Designing a small binder against an Hsp90 ATPase activator family protein

The binder covers a stretch of β-sheet and its neighbouring loops on an Activator of Hsp90 ATPase 1 family protein from Cellulomonas. Leucine, methionine, phenylalanine and threonine side chains line the sheet, and a polar, acidic loop runs along one edge.

The target sequence, which may be one domain of the protein: MMSEVLYTTRWNDLTRRPLAGHSWITPDEARRRYDEAQGLEIVDASTRDEDGTQRPLWVVGAHGRFRVELLTPGGAVARSVDWDLVDGRLWRWVTVEYVYLDDDTAHVDSDATLELTTTARPDGTASFSMRDESGESHVTQFDDVATDGYWLDVPAFGEWGPLVNATLGAATGPPAD

The starting design, a 72-residue minibinder that meets this surface with two helices and the loop between them: MDRDEAAEALLAVIKRAVKFKDAPGSEELSKDVSIAYFALLASDDNSEKSLENFEEQFRKALARVEEFEREQ

Predicted structure:
């Protein structure tokens, strides 16, 4: 299955394009940056509005560690996942789910009416909290959480599918194809 | 119940639960919700036992929320 993507050095969440003064870079330059750990941002290019405006469903920041943003149809962050590098593999360290009043319009993440935050460590310790507009719940601490699905191999350049799998760790939203 | 239905059902319970985050006893509510949430994350689409565990924890979380709602 082929995934259409574009590459840049700095993505701008507010404008949905590379930061002013940056541009899209070629896949050859992106591969070099990835291989040399010089910072790379990978943007889903598979979805466009009827007027041709690009509507990414995900963005990945690859800066040694990986930050994955899964986006609503309106371009707001629905889930943010931090993958930490542990012993040569990726560990799903922090996940934040953002729920908005609607998914079809633009939002900044502070517009969310509910945030669910998890953290996890490879030793099976984890935490969970919920936040709404009036504040955050108690942070619940866990031992012995099942760690299946928290590990990924560091992806080869261009093989972004496992990082952007919308069903891993999801309490909301349908899976991406 | 499939995985997507489970996720929607749990989100609905979470939205109800978060309204009680400052109520007396809310740590137990947060715990029950959290256990159900992690059970969903650990679920295996190919395993009935994985989904049955989620459903058990989900019922506990739902019952706890309903208890808080009755006492308001």
């Amino acid at each position: 299955m082929m995934s259409e993507v574009l590459y840049t050095t700095r993505w701008n969440d507010l404008t949905r394009r590379p930061l002013a003064g940056h541009s899209w870079i070629t896949p050859d330059e992106a591969r070099r940056r990835y291989d040399e750990a010089q910072g790379l941002e990978i943007v889903d290019a598979s979805t466009r509005d009827e007027d041709g405006t690009q509507r990414p469903l995900w963005v990945v920041g690859a800066h040694g560690r990986f930050r994955v943003e899964l986006l609503t149809p309106g371009g707001a962050v629905a889930r943010s996942v931090d993958w930490d590098l542990v012993d040569g593999r990726l560990w799903r360290w922090v996940t934040v789910e953002y729920v908005y009043l609607d998914d079809d319009t633009a939002h900044v993440d502070s517009d969310a009416t509910l945030e669910l935050t998890t953290t996890a460590r490879p030793d099976g310790t984890a935490s969970f909290s919920m936040r709404d507009e009036s504040g955050e719940s108690h942070v619940t601490q866990f031992d012995d959480v099942a760690t299946d699905g928290y590990w990924l191999d560091v992806p080869a350049f261009g093989e972004w599918g496992p990082l952007v799998n919308a069903t891993l760790g999801a309490a909301t939203g349908p899976p991406a194809d | 119940m499939d995985r997507d239905e489970a996720a929607e059902a749990l989100l609905a319970v979470i939205k109800r639960a978060v309204k009680f985050k400052d109520a007396p006893g809310s740590e137990e509510l947060s715990k029950d919700v959290s256990i159900a949430y992690f059970a969903l994350l650990a679920s295996d689409d190919n395993s009935e036992k994985s989904l049955e565990n989620f459903e058990e924890q989900f019922r506990k979380a739902l019952a706890r929320v309903e208890e808080f709602e009755r006492e308001q």

Every structure and outcome here is a computed prediction, and none comes from an experiment. Each candidate is made from, and compared with, the best design so far, called the reference. Changes always refer to the binder.

1. Q: Lys21, in the binder's loop, forms a salt bridge with the target's Asp132, hydrogen-bonds to Ser134 and lies along the loop through Ser137. What does K21R do? A: Predicted binding is about the same, so the reference stays. Arginine keeps the salt bridge and hydrogen-bonds to the Gly135 backbone instead of Ser134. Either long, positive side chain seems to suit this acidic loop.

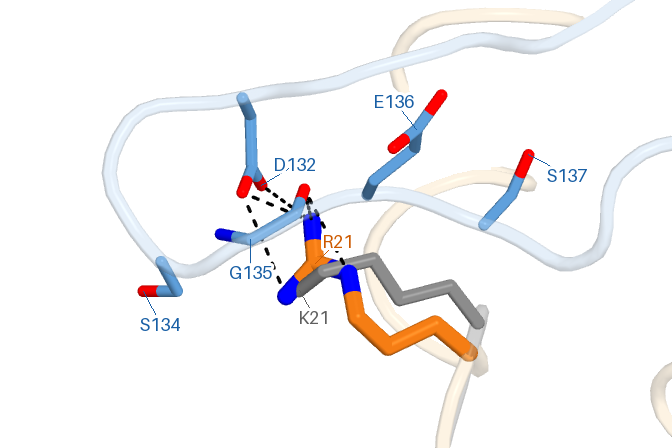
K21R beside target residues Asp132 and Ser134 through Ser137, with the old side chain gray, the new one orange and the target's residues blue. These views use one predicted model apiece and draw its polar contacts as dashes; the text follows the consensus of the predictions, so the two can differ.

2. Q: Glu27, in the binder's second helix, rests against the target's His138. What happens when E27K reverses its charge? A: The change is predicted to impair binding. Lysine finds no steady partner, although the binder's Phe38 picks up contacts with the target's Ser127 and Phe128. An acidic side chain may be the better neighbour for this histidine.

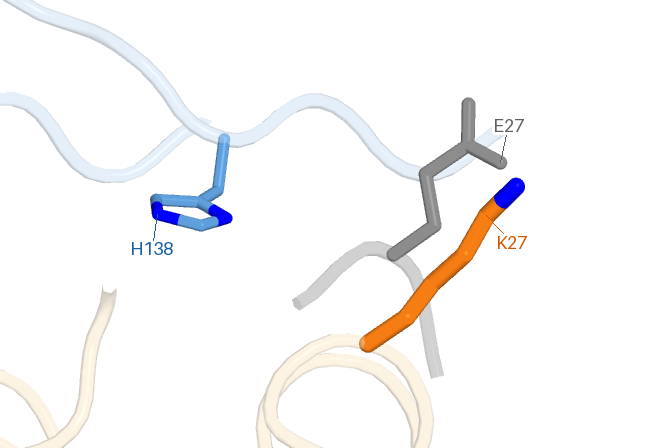
E27K with the target's His138.

3. Q: The binder's Lys21 holds the acidic loop, while Phe38 in the second helix sits among the target's Thr118, Ala126, Phe142 and Val145. How do K21L and F38L fare together? A: This candidate is predicted to bind worse. The binder shifts, Leu21 moves onto the target's Met130 and His138, and Leu38 keeps only Phe142. Losing the salt bridge and shrinking the aromatic side chain could both contribute.

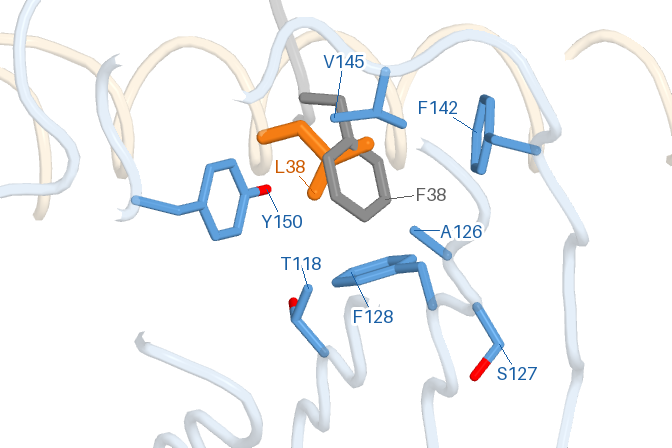
F38L with target residues including Thr118, Ala126, Phe142 and Val145.

4. Q: Tyr37, in the binder's second helix, lies across the target's Leu116, Thr118 and Phe128. What comes of Y37I? A: It is expected to reduce affinity sharply, and the binder can no longer be placed reliably on the target. Isoleucine is hydrophobic but short and branched near the backbone, so it probably cannot cover the patch as a flat ring does.

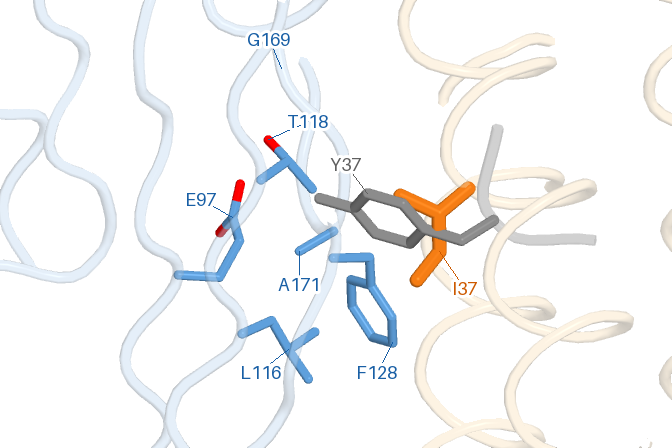
Y37I with target residues including Leu116, Thr118 and Phe128.

5. Q: Along with Tyr37 on that patch, the second helix carries Ala42, which just grazes the target's Ala146. What about Y37Q with A42S? A: The pair is predicted to impair binding. Gln37 keeps Phe128 but loses Leu116 and Thr118, while Ser42 makes only faint contacts. The missing ring is the likelier cause, though the serine is not tested alone.

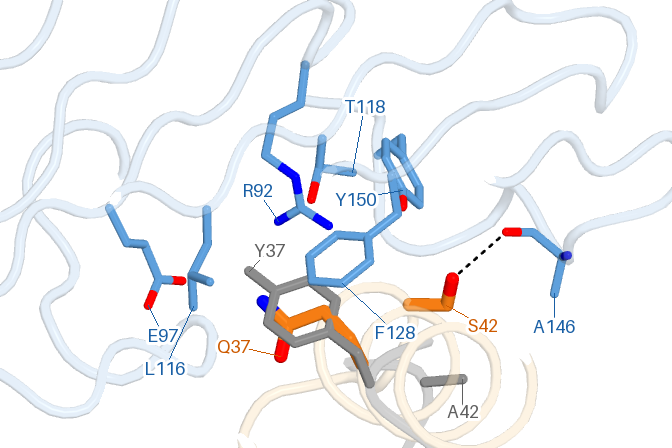
Y37Q and A42S with target residues including Leu116, Thr118, Phe128 and Ala146.

6. Q: In the second helix, Ser30 lightly brushes the target's Met130, Ser137, His138 and Thr140, and Lys31 leans on Thr140. How does S30F plus K31R compare? A: The candidate is predicted to bind worse. Phe30 settles against Met130 and His138, but Arg31 leaves Thr140 and only skims Phe142. The ring may be too bulky for this spot, or the arginine may be responsible.

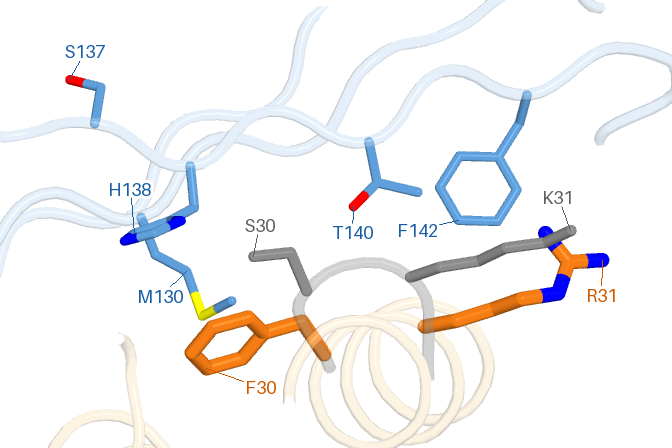
S30F and K31R with the target's Met130, Ser137, His138, Thr140 and Phe142.

7. Q: What if the same lightly engaged Ser30 becomes proline, in S30P? A: This is expected to reduce affinity. The binder adopts a different pose, with Pro30 only just reaching the target's Leu114. Proline cannot donate a backbone hydrogen bond, so it may distort the helix that carries much of the interface.

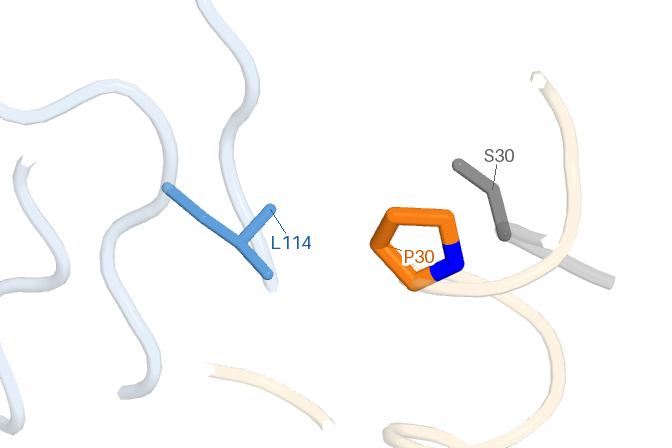
S30P near the target's Leu114, with the old binder laid onto the new pose.

8. Q: Asp4, in the binder's first helix, has no lasting contact with the target, and Glu27 rests on the target's His138. What follows from D4V with E27N? A: Together they are predicted to impair binding severely. Val4 also makes no steady contact, and Asn27 all but loses His138. This fits a preference for glutamate at 27, but the contacts do not explain so large a drop.

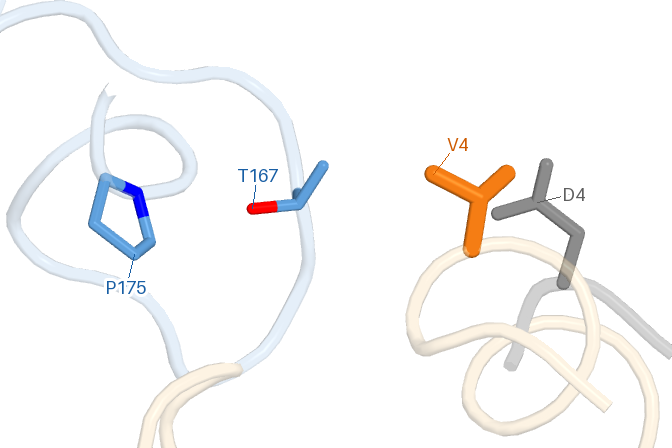
D4V with the target's Thr167 and Pro175.

9. Q: Ile14, in the first helix, nestles among the target's Leu114, Leu116 and Met130. What is the effect of I14K? A: The candidate is predicted to bind far worse, and no trustworthy pose emerges. Lysine would bring a charge into a hydrophobic cluster, where the cost of shedding water probably goes unpaid.

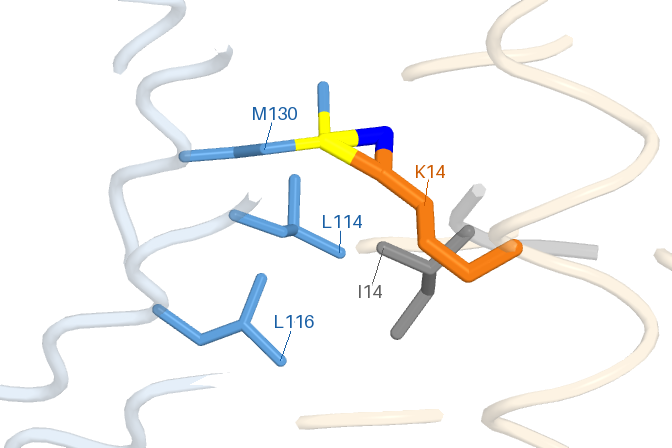
I14K with the target's Leu114, Leu116 and Met130.

10. Q: Val18, in the first helix, touches the target's Leu114, Met130 and Asp132, and Tyr37 spans Leu116, Thr118 and Phe128. Where do V18N and Y37M lead? A: They are expected to reduce affinity. Asn18 hydrogen-bonds to Asp132 but gives up Met130, while Met37 keeps Phe128 and trades its other partners for Leu168. The new contacts apparently do not repay the lost packing, though either change could be at fault.

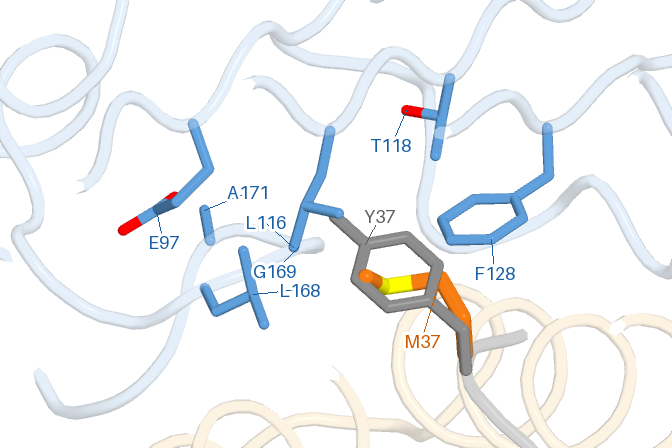
Y37M with target residues including Leu116, Thr118, Phe128 and Leu168.

11. Q: What does K21A do to the binder, given Lys21's salt bridge to the target's Asp132 and hydrogen bond to Ser134? A: It is predicted to impair binding greatly, leaving the binder's position uncertain. Alanine has neither charge nor reach. Since arginine is tolerated here, a long, positive side chain looks like an important anchor.

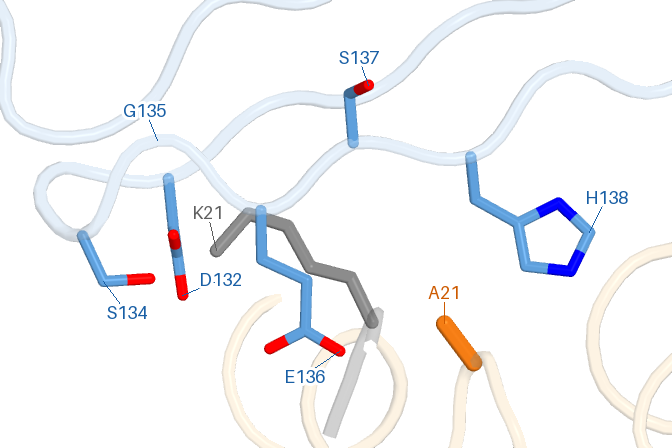
K21A with the target's Asp132 and Ser134 through His138.

12. Q: Ser34, in the second helix, contacts the target's Phe128, Thr140 and Phe142 and hydrogen-bonds to Thr140. How does S34G turn out? A: It is predicted to improve binding, and this candidate becomes the reference. Gly34 only grazes the two phenylalanines, and the hydrogen bond is gone. The contacts do not explain the gain, though removing a polar group beside aromatic rings may let the helix sit more comfortably.

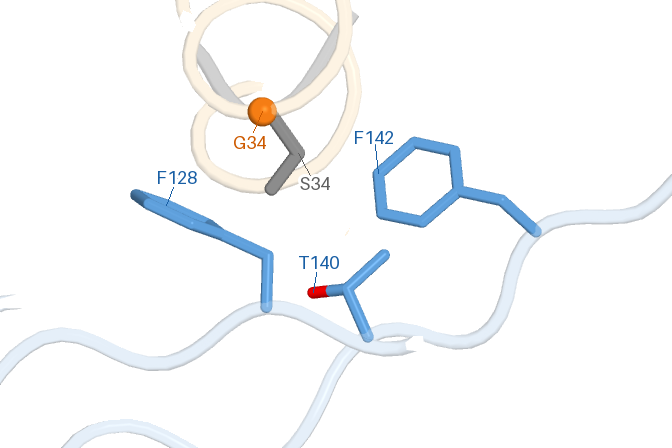
S34G with the target's Phe128, Thr140 and Phe142.

13. Q: Arg3, in the first helix, skims the target's loop from Thr167 to Ala170, and Ser30 now brushes Phe128, Met130, Ser137 and Thr140. What do R3K and S30N bring? A: The pair is expected to enhance affinity, so both join S34G in the reference. Lys3 rests against Thr167 and hydrogen-bonds to the Leu168 backbone, while Asn30 keeps its light contacts and also brushes His138. The firmer hold on that loop is a plausible reason, but neither change can be credited alone.

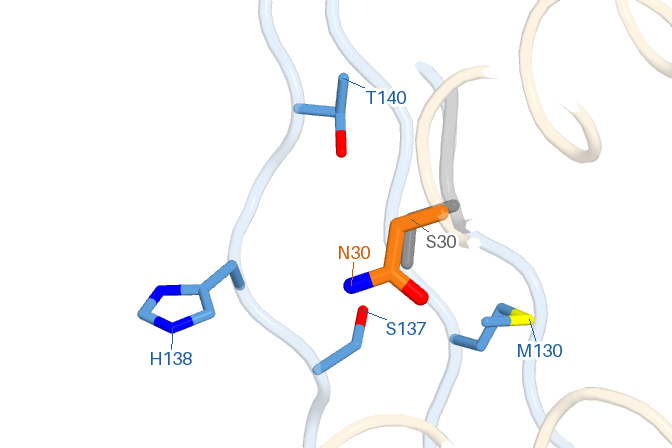
S30N with the target's Met130, Ser137, His138 and Thr140.

14. Q: Asp22, in the binder's loop, is in slight contact with the target's Glu136, and Val33 in the second helix sits against Phe128. What results from D22H with V33F? A: This candidate is predicted to bind much worse. His22 stays peripheral, and Phe33 adds Met130. Meanwhile the binder's Val18 loses Met130 and Asp132, and Lys3 loses its hydrogen bond. The larger ring may crowd the first helix, although a role for His22 cannot be excluded.

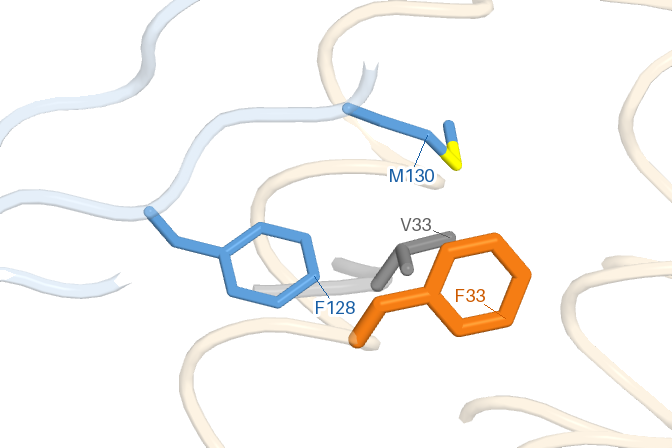
V33F with the target's Phe128 and Met130.

15. Q: In the first helix, Leu11 touches the target's Val99, and Val18 meets Leu114, Met130 and Asp132. How do L11V and V18I perform? A: They are predicted to impair binding. Val11 keeps Val99, but Ile18 loses Leu114. The binder's Lys21 swaps its salt bridge from Asp132 to Glu136 and drops its hydrogen bond to Ser134, and Lys3 loses its bond to Leu168. One or both size changes may nudge the helix enough to disturb these anchors.

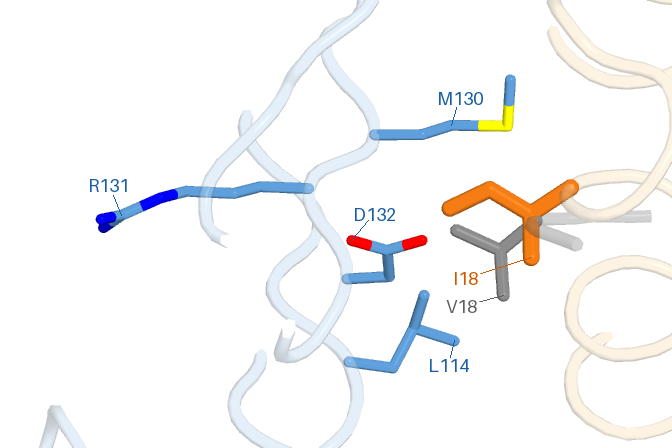
V18I with the target's Leu114, Met130, Arg131 and Asp132.

The best design overall is candidate 13, carrying R3K, S30N and S34G. It is predicted to bind far better than the start, with a confidently modelled interface.

Its sequence: MDKDEAAEALLAVIKRAVKFKDAPGSEELNKDVGIAYFALLASDDNSEKSLENFEEQFRKALARVEEFEREQ

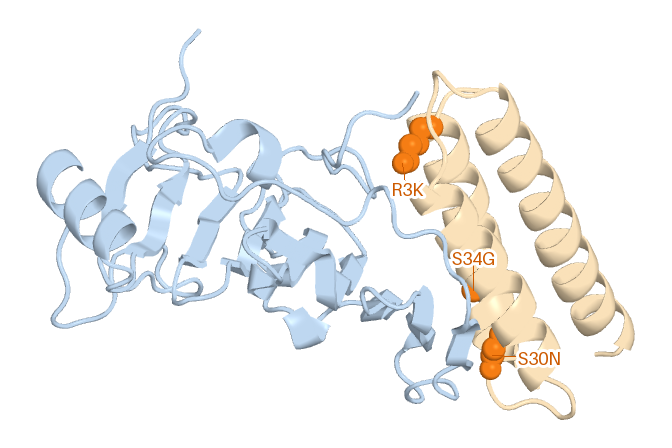
The final complex, with the target pale blue, the binder pale orange and side chains that differ from the start as orange spheres.

So what does this target want? The predictions favor hydrophobic coverage of the sheet. The binder's Ile14 and Val18 cover the target's Leu114 and Met130, with Leu11 on Val99 and Val33 on Phe128. Tyr37 spans Leu116, Thr118 and Phe128, and every candidate that replaces its ring is predicted to bind worse. Phe38 and Ile35 meet Phe142, while Leu40 and Leu41 reach Leu168.

At the edges, the predictions favor lysine or arginine at binder position 21, facing the target's Asp132, and probably glutamate at 27. They prefer glycine to serine at 34, and support Lys3 and Asn30 as a pair. They argue against a charge at 14, alanine at 21, proline at 30 and isoleucine at 37. More tentatively, because these changes come with partners, they discourage added bulk at 18 and 33, phenylalanine at 30 and a smaller side chain at 38.